# Editing a nanobody against a Streptomyces LysR regulator

One helical glutamate sits at the centre of this site, reached by both the CDR1 and CDR2 loops of a 119-residue nanobody. It belongs to the target, a LysR family transcriptional regulator from Streptomyces, possibly represented here by a single domain.

Target sequence: MELRSLRHFSALAETLNFRVAAEHLHLTQPALTRSIAALERELGVQLFDRDKRHVALTADGAELLERAGEVLADAERLPPPPRG

Starting nanobody: EVQLVESGGGLVQPGGSLRLSCAASGRTRGINAMGWFRQAPGQEREFVALIFWITGITDYSDSAKGRFTISRDNAKNTVYLQMNSLKPEDTGVYFCAATIRSPGRYEYWGQGTQVTVSS

Backbone model:
Amino acid sequence: MELRSLRHFSALAETLNFRVAAEHLHLTQPALTRSIAALERELGVQLFDRDKRHVALTADGAELLERAGEVLADAERLPPPPRG
Amino acid sequence: EVQLVESGGGLVQPGGSLRLSCAASGRTRGINAMGWFRQAPGQEREFVALIFWITGITDYSDSAKGRFTISRDNAKNTVYLQMNSLKPEDTGVYFCAATIRSPGRYEYWGQGTQVTVSS
Repeated sequence: MELRSLRHFSALAETLNFRVAAEHLHLTQPALTRSIAALERELGVQLFDRDKRHVALTADGAELLERAGEVLADAERLPPPPRG
Repeated sequence: EVQLVESGGGLVQPGGSLRLSCAASGRTRGINAMGWFRQAPGQEREFVALIFWITGITDYSDSAKGRFTISRDNAKNTVYLQMNSLKPEDTGVYFCAATIRSPGRYEYWGQGTQVTVSS
């Protein structure tokens, strides 16, 4: 699981709005959708409840959001990783 | 179980600037967004700005856009509102607020700090 996927997830999880999250991330909405779906496959859980008109976090999504906040805060304090 | 403490209010002349601070303490782990609201005497409390806790995504009211900037310092669990080009219409009590898990539902509120813009 990459930090980039957590950033995509966190933007959608906090805003619950694909358009707003995608705009912030400088992504198209289909690209964000694919990133979220790939993360859900990797983790083996649904992170969002996908009603046709509403985006909501599942319980697993809410748990991941709390952990993502800790991970992303720690990553911001580190120097960029060496390219290797 | 989140406590919010505002500071930075005061008296300022039109055209001046103030910076408000809101320190969060307690169970801050679940905060989704923090924001600022204001209330003038005899009026309803109105939205000013918000910032999402993890991503830093912001939103502003029409009256705040271009003049106010919301920011956060995660290390200090603190949110700031930089207010520039202040007008008498900005006078009021400014409240810090926080949402938990669900956007748009502000469950925790500070005590408010007075901002007065007057000659």

Residues are numbered sequentially along each chain, without an antibody numbering scheme. Every structure here is computed, and every gain, loss or tie is an estimate rather than a measurement.

The glutamate is target E14. At the start, binder N32, W53, I54 and T55 hydrogen-bond to it, and F52 rests against it. Around this centre, binder I57 lies against target A11, T15 and H24, and binder P103 meets target L16. Binder R29 and R101 form salt bridges with target E70 and E66, respectively.

All edits are to the binder. Each round is compared with the parent, the best design so far, and its edits are carried forward only if they improve on that parent.

## Round 1: R29T

What happens when the CDR1 arginine at position 29 becomes threonine?

Result: Predicted binding is essentially unchanged, and the starting design remains the parent. R29 forms a salt bridge with target E70, whereas the short, neutral threonine finds no lasting partner. The bridge apparently contributes little, as is common for ion pairs that compete with water.

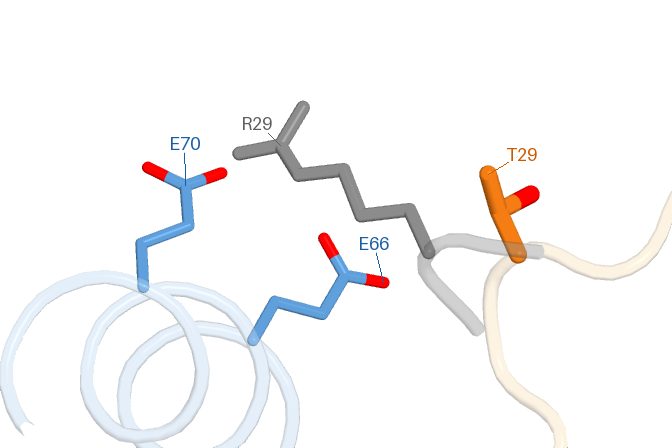
R29T near target E66 and E70, with the old side chain in gray, the new one in orange and target residues in blue. Throughout, dashed lines are the polar contacts of just the one model drawn; the description keeps to bonds found in a majority of the models.

## Round 2: G30N, I54K, I57Y

How does the design fare with G30N in CDR1 plus I54K and I57Y in CDR2?

Result: Predicted affinity falls, and the variant cannot be placed reliably. G30 has no regular target contact, but I54 lies against target E14, L65 and G69, and I57 against A11, T15 and H24. A charge at 54 or a bulky ring at 57 could disturb that packing, though no single edit can be blamed.

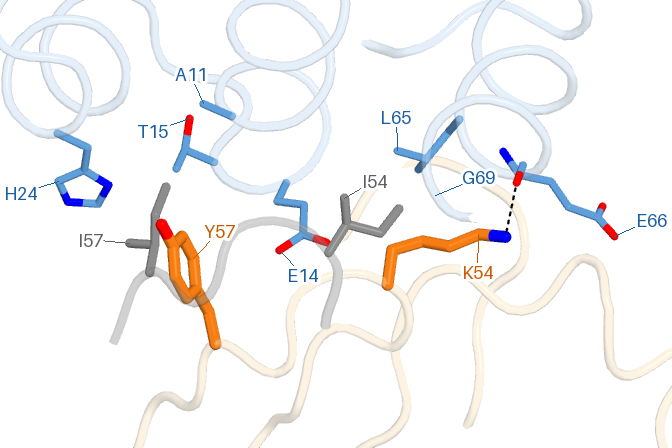
I54K and I57Y with target A11, E14, T15, H24, L65, E66 and G69.

## Round 3: F52L

What does exchanging phenylalanine for leucine at CDR2 position 52 do?

Result: The predicted effect is negative. F52 rests against target E14 and T15, and with leucine the binding pose becomes uncertain. Both side chains are hydrophobic, so the size or flat face of the ring probably matters.

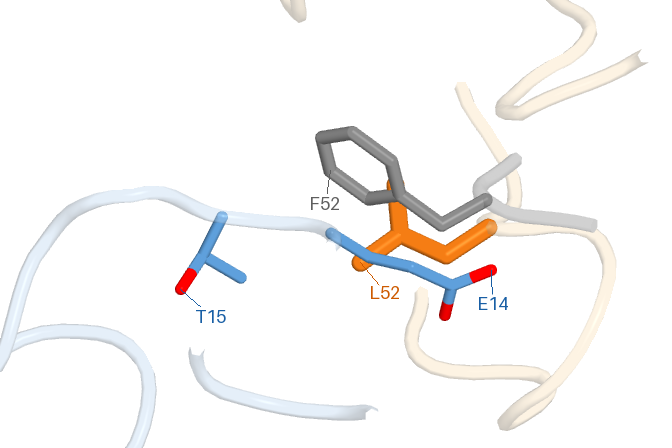
F52L beside target E14 and T15.

## Round 4: W53K

What follows from replacing the CDR2 tryptophan at position 53 with lysine?

Result: Predicted binding is improved, and W53K enters the parent. Both residues hydrogen-bond to target E14 through their backbone, so the contacts do not explain the gain. A positive charge may suit this glutamate-rich surface, although lysine makes no salt bridge in the model.

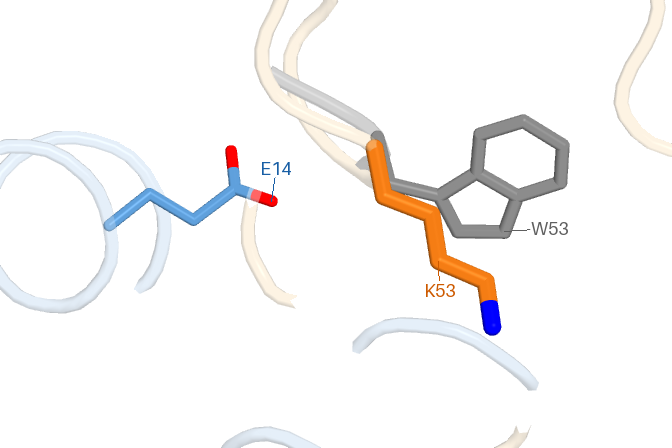
W53K beside target E14.

## Round 5: I57M

How does methionine compare with isoleucine at CDR2 position 57?

Result: Predicted affinity stays about level, so the parent keeps I57. Isoleucine touches target A11, T15 and H24, while methionine retains A11 and H24 but gives up T15. A flexible hydrophobic chain that spans this patch seems to be an adequate substitute.

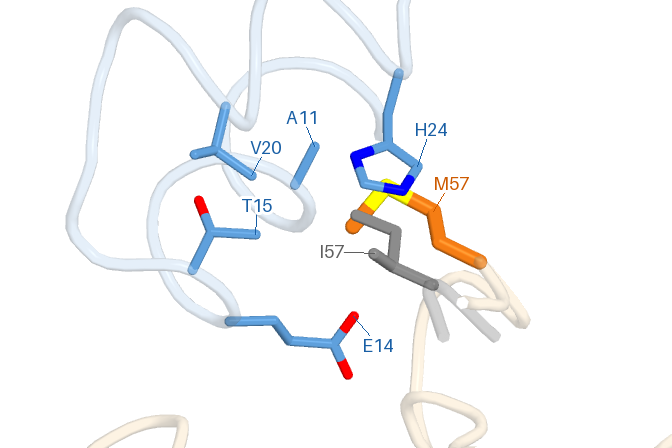
I57M among target A11, E14, T15, V20 and H24.

## Round 6: I57L, R101M, P103Y

What is the effect of I57L in CDR2 together with R101M and P103Y in CDR3?

Result: Predicted binding is greatly reduced, and no dependable pose emerges. In the current parent, R101 only grazes target A62, while P103 sits against T15 and L16 and I57 covers A11, T15 and H24. Leucine moves the branch point at 57, methionine removes a charge, and tyrosine replaces a compact, loop-stiffening proline. Their separate costs are unknown.

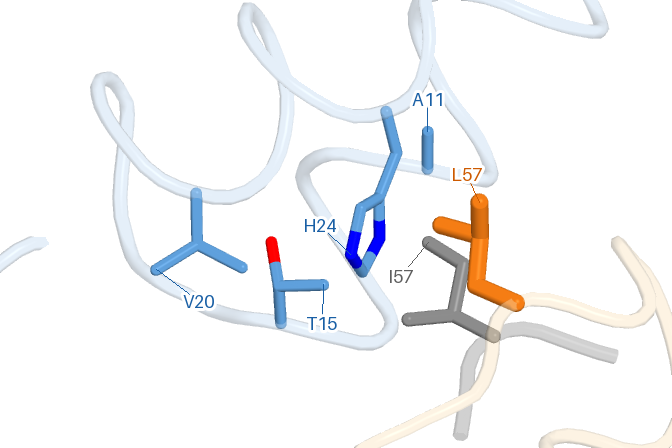
I57L among target A11, T15, V20 and H24.

## Round 7: N32I, I57N, P103E

What happens when N32I, I57N and P103E alter all three CDRs at once?

Result: Predicted affinity falls. I32 still touches target E14 but lacks asparagine's hydrogen bond to its backbone. N57 retains only H24, and E103 loses proline's hold on T15 and L16. The backbone bond from binder K53 to E14 also disappears.

New contacts form as well: binder F52 touches target H24, binder D59 hydrogen-bonds to it, and framework R72 pairs with target E76. These evidently do not make up for the combined losses.

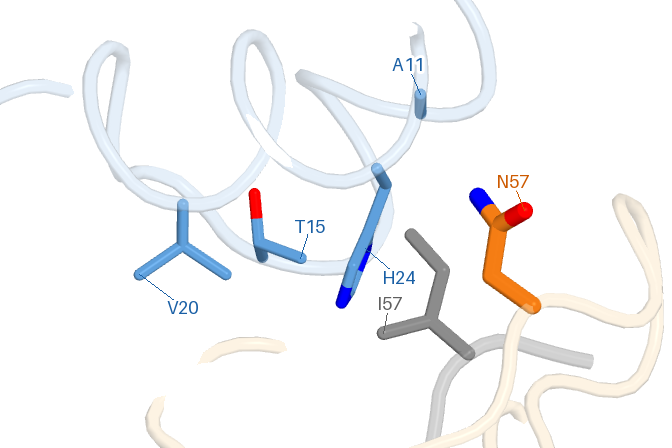
I57N among target A11, T15, V20 and H24.

## Round 8: I54T, T55K, P103F

How does the design respond to I54T and T55K in CDR2 with P103F in CDR3?

Result: The predicted effect is strongly negative, and the variant has no trustworthy pose. In the parent, I54 and T55 both hydrogen-bond to target E14, with I54 reaching L65 and G69 and T55 resting against S10 and A11. Shrinking one and lengthening the other may upset this arrangement. Phenylalanine could also crowd the spot that P103 occupies beside target T15 and L16.

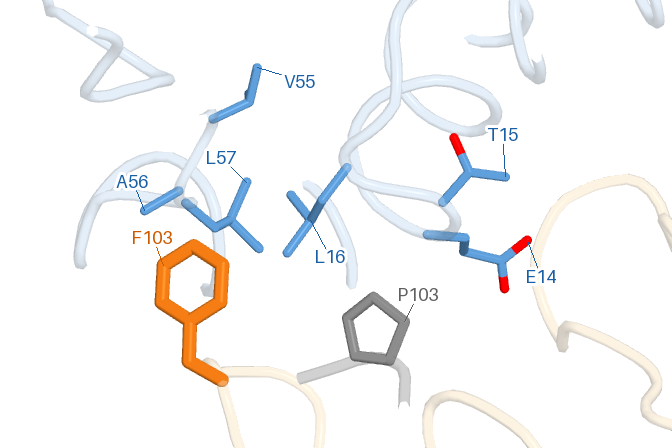
P103F laid onto the parent's pose, with target E14, T15, L16, V55, A56 and L57.

## Round 9: T55R

What does arginine do in place of threonine at CDR2 position 55?

Result: Predicted affinity falls sharply. T55 fits against target S10 and A11 and bonds to E14 through both its backbone and its hydroxyl. The arginine variant cannot be positioned with confidence. Despite its complementary charge, arginine is probably too large for this space.

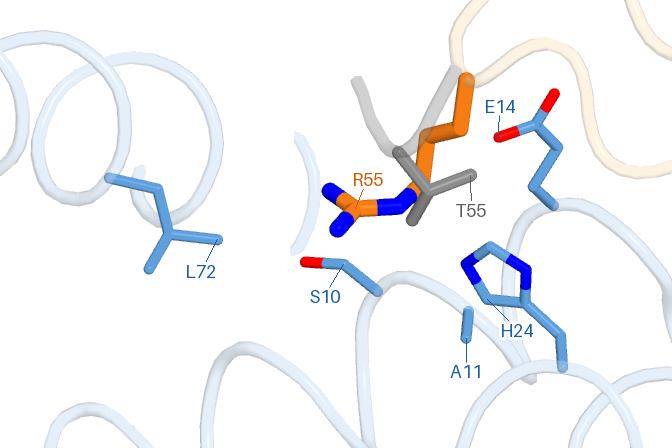
T55R among target S10, A11, E14, H24 and L72.

## Round 10: R29K

How does lysine compare with arginine at CDR1 position 29?

Result: Predicted binding is about the same, and R29 stays. In the current parent, arginine lies against target E66 and forms a salt bridge with it. Lysine does likewise and also pairs with E70. As in round 1, the outcome seems insensitive to these ion pairs.

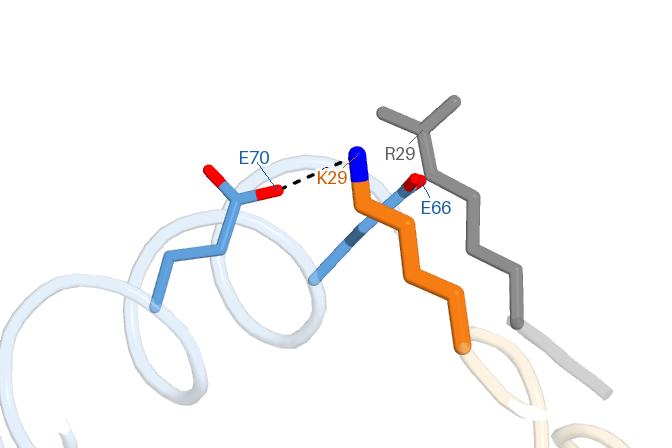
R29K near target E66 and E70.

## Round 11: I57V

What happens when the CDR2 isoleucine at position 57 is shortened to valine?

Result: The predicted effect is large and negative, with no reliable pose for the variant. Valine is just one carbon smaller, but it may fall short of the surface that isoleucine covers on target A11, T15 and H24. That reading fits the tolerance of the longer methionine.

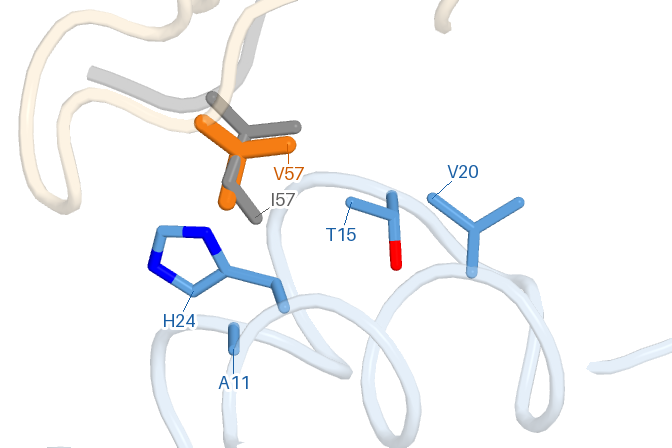
I57V among target A11, T15, V20 and H24.

## Round 12: F52I

How does the design fare with isoleucine at CDR2 position 52?

Result: Predicted binding is severely reduced. The parent's ring lies across target E14 and T15, whereas the isoleucine variant has no well-defined placement. Together with F52L, this suggests that a branched aliphatic chain cannot stand in for an aromatic face here.

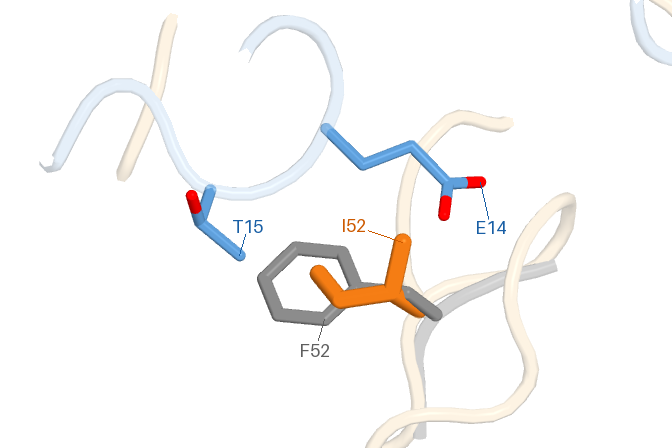
F52I laid onto the parent's pose, beside target E14 and T15.

## Round 13: N32S, T55S, R101L

What comes of combining N32S in CDR1, T55S in CDR2 and R101L in CDR3?

Result: Predicted affinity falls. S32 only brushes target E14, without asparagine's bond to its backbone. S55 preserves threonine's hydrogen bonds to E14 and its contact with A11 but loses target S10, which binder I54 now touches. L101 skims target A62 and L65, where arginine grazed A62. A looser fit around E14 is a plausible cause, though the edits are not separated.

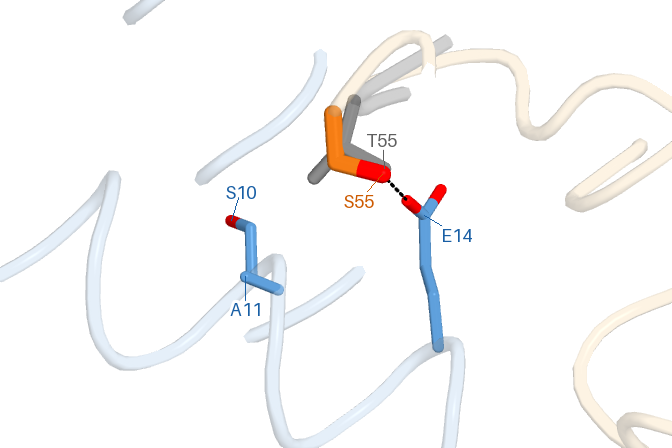
T55S beside target S10, A11 and E14.

## Round 14: R29I

What does isoleucine do at CDR1 position 29?

Result: The predicted effect is negative. Arginine's packing and salt bridge with target E66 give way to a glancing contact with E70. Lost charge alone is an unlikely explanation, since threonine is tolerated in round 1, albeit in an earlier parent. A purely hydrophobic side chain may be poorly suited to these acidic neighbours.

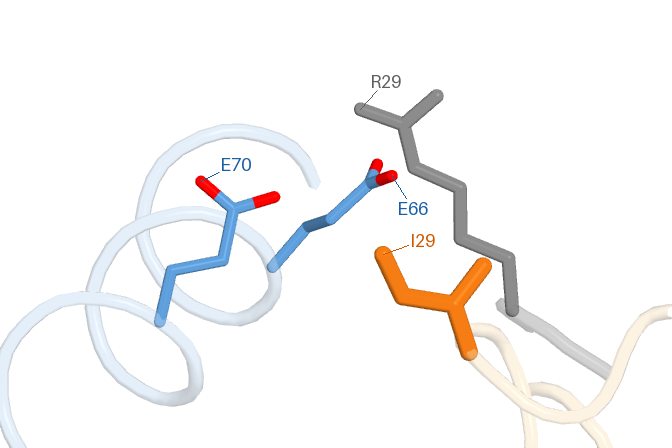
R29I near target E66 and E70.

## Round 15: T55N

How does asparagine compare with threonine at CDR2 position 55?

Result: Predicted binding is greatly reduced, and the pose becomes unreliable. Threonine offers a hydroxyl to target E14 while nestling against S10 and A11. Asparagine can also donate hydrogen bonds, but its amide is larger and reaches farther. With arginine and serine in mind, the likely requirement for this pose is a small residue bearing a hydroxyl.

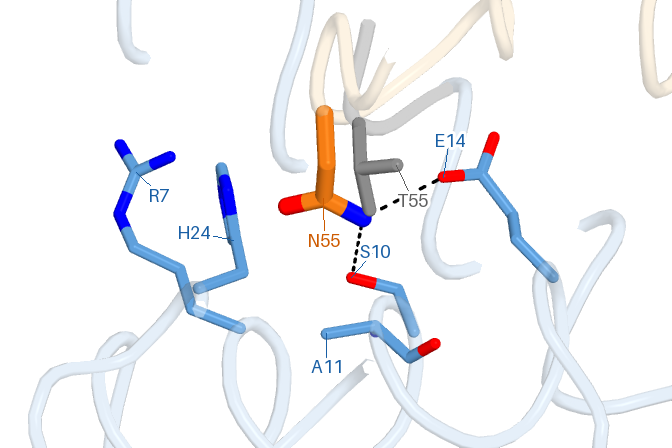
T55N among target R7, S10, A11, E14 and H24.

## Round 16: G56A

What happens when the CDR2 glycine at position 56 gains a methyl group?

Result: The predicted effect is roughly neutral, and the parent keeps G56. Neither glycine nor alanine makes a persistent target contact. The loop appears to have room for a small side chain but gains nothing from it.

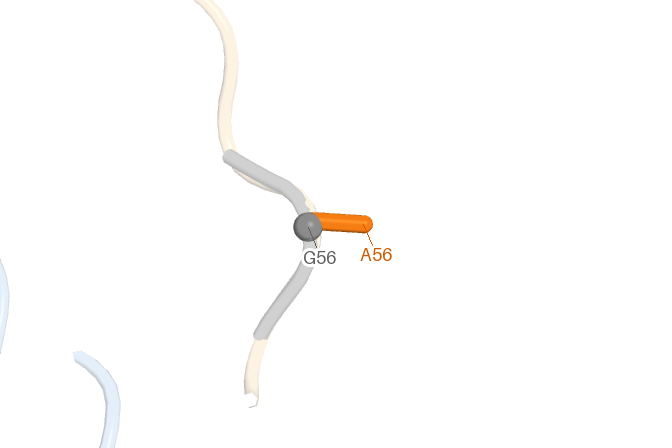
G56A, with no target residue close enough to be drawn.

## Round 17: G56D

What happens when the same glycine becomes aspartate?

Result: Predicted affinity falls. Like glycine, aspartate stays clear of the target, so direct contacts offer no explanation. Its negative charge may be unwelcome near an acidic site, or it may distort the loop in a way that alanine does not.

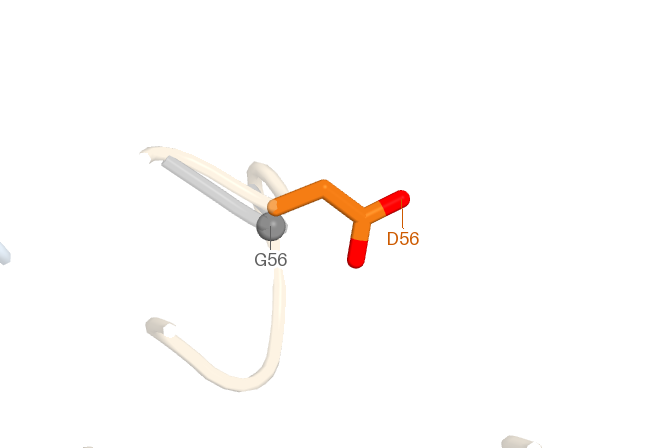
G56D, with no target residue near enough to show.

## Round 18: F52Y

How does the design respond to tyrosine at CDR2 position 52?

Result: Predicted affinity rises, and F52Y joins W53K in the parent. Tyrosine rests against target E14 and T15 just as phenylalanine does, preserving the ring that leucine and isoleucine lack. Its hydroxyl may suit these polar surroundings, but no new hydrogen bond appears to account for the gain.

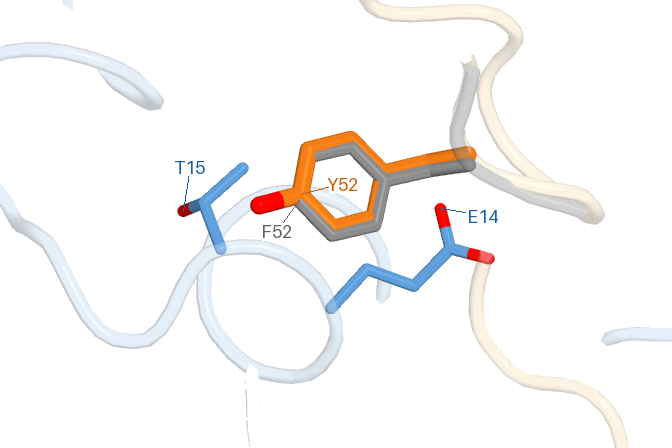
F52Y beside target E14 and T15.

## Round 19: A33N, M34I, I57M

What is the effect of A33N and M34I in CDR1 together with I57M in CDR2?

Result: Predicted binding is improved, and all three edits are carried forward. Positions 33 and 34 have no regular target contact before or after. M57 again keeps target A11 and H24 while releasing T15. Elsewhere, binder D59 gains a hydrogen bond to H24, and P103 reaches target E14.

I57M alone is neutral in an earlier parent, so the CDR1 edits may help by adjusting how the loops sit. The credit nevertheless belongs to the combination.

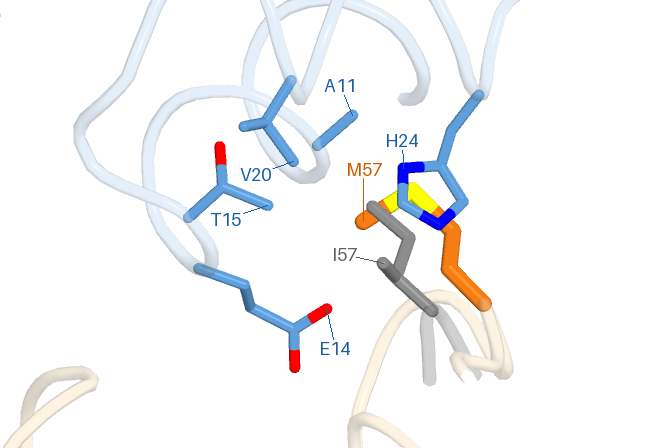
I57M among target A11, E14, T15, V20 and H24.

## The best design

The round 19 design is the best overall, carrying A33N, M34I, F52Y, W53K and I57M. Its predicted binding is greatly improved over the start, and its interface is modelled with confidence.

Final sequence: EVQLVESGGGLVQPGGSLRLSCAASGRTRGINNIGWFRQAPGQEREFVALIYKITGMTDYSDSAKGRFTISRDNAKNTVYLQMNSLKPEDTGVYFCAATIRSPGRYEYWGQGTQVTVSS

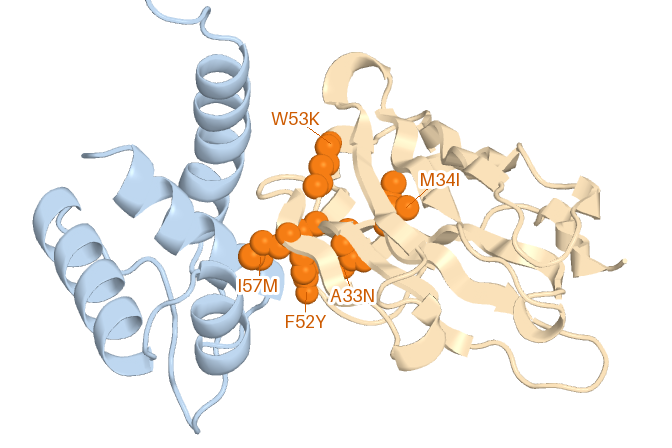
The final complex, with the target in pale blue, the binder in pale orange and side chains that differ from the start as orange spheres.

## What this target wants from a binder

The predictions favor a close CDR2 fit around target E14. Binder K53, I54 and T55 bond to it through their backbones, T55 adds its hydroxyl, and N32 in CDR1 bonds to the glutamate's backbone. The preferred side chains are an aromatic ring at 52, ideally tyrosine, lysine over tryptophan at 53, and threonine at 55. Position 57 calls for a hydrophobic chain able to span target A11 and H24, either isoleucine or methionine.

The best design also keeps I54 against target L65 and G69, P103 against target E14, T15 and L16, and N32 beside E14. These positions are edited only in combinations, so the case for retaining each is less direct. At the edges, binder T58 and D59 hydrogen-bond to target H24, and framework R72 pairs with target E76. Binder R29 bridges to target E66 and E70, though other polar residues appear acceptable there.

The predictions argue against leucine or isoleucine at binder position 52, arginine or asparagine at 55, valine at 57, aspartate at 56 and isoleucine at 29. Near the central glutamate, they favor a side chain that fits over one that merely offers the opposite charge.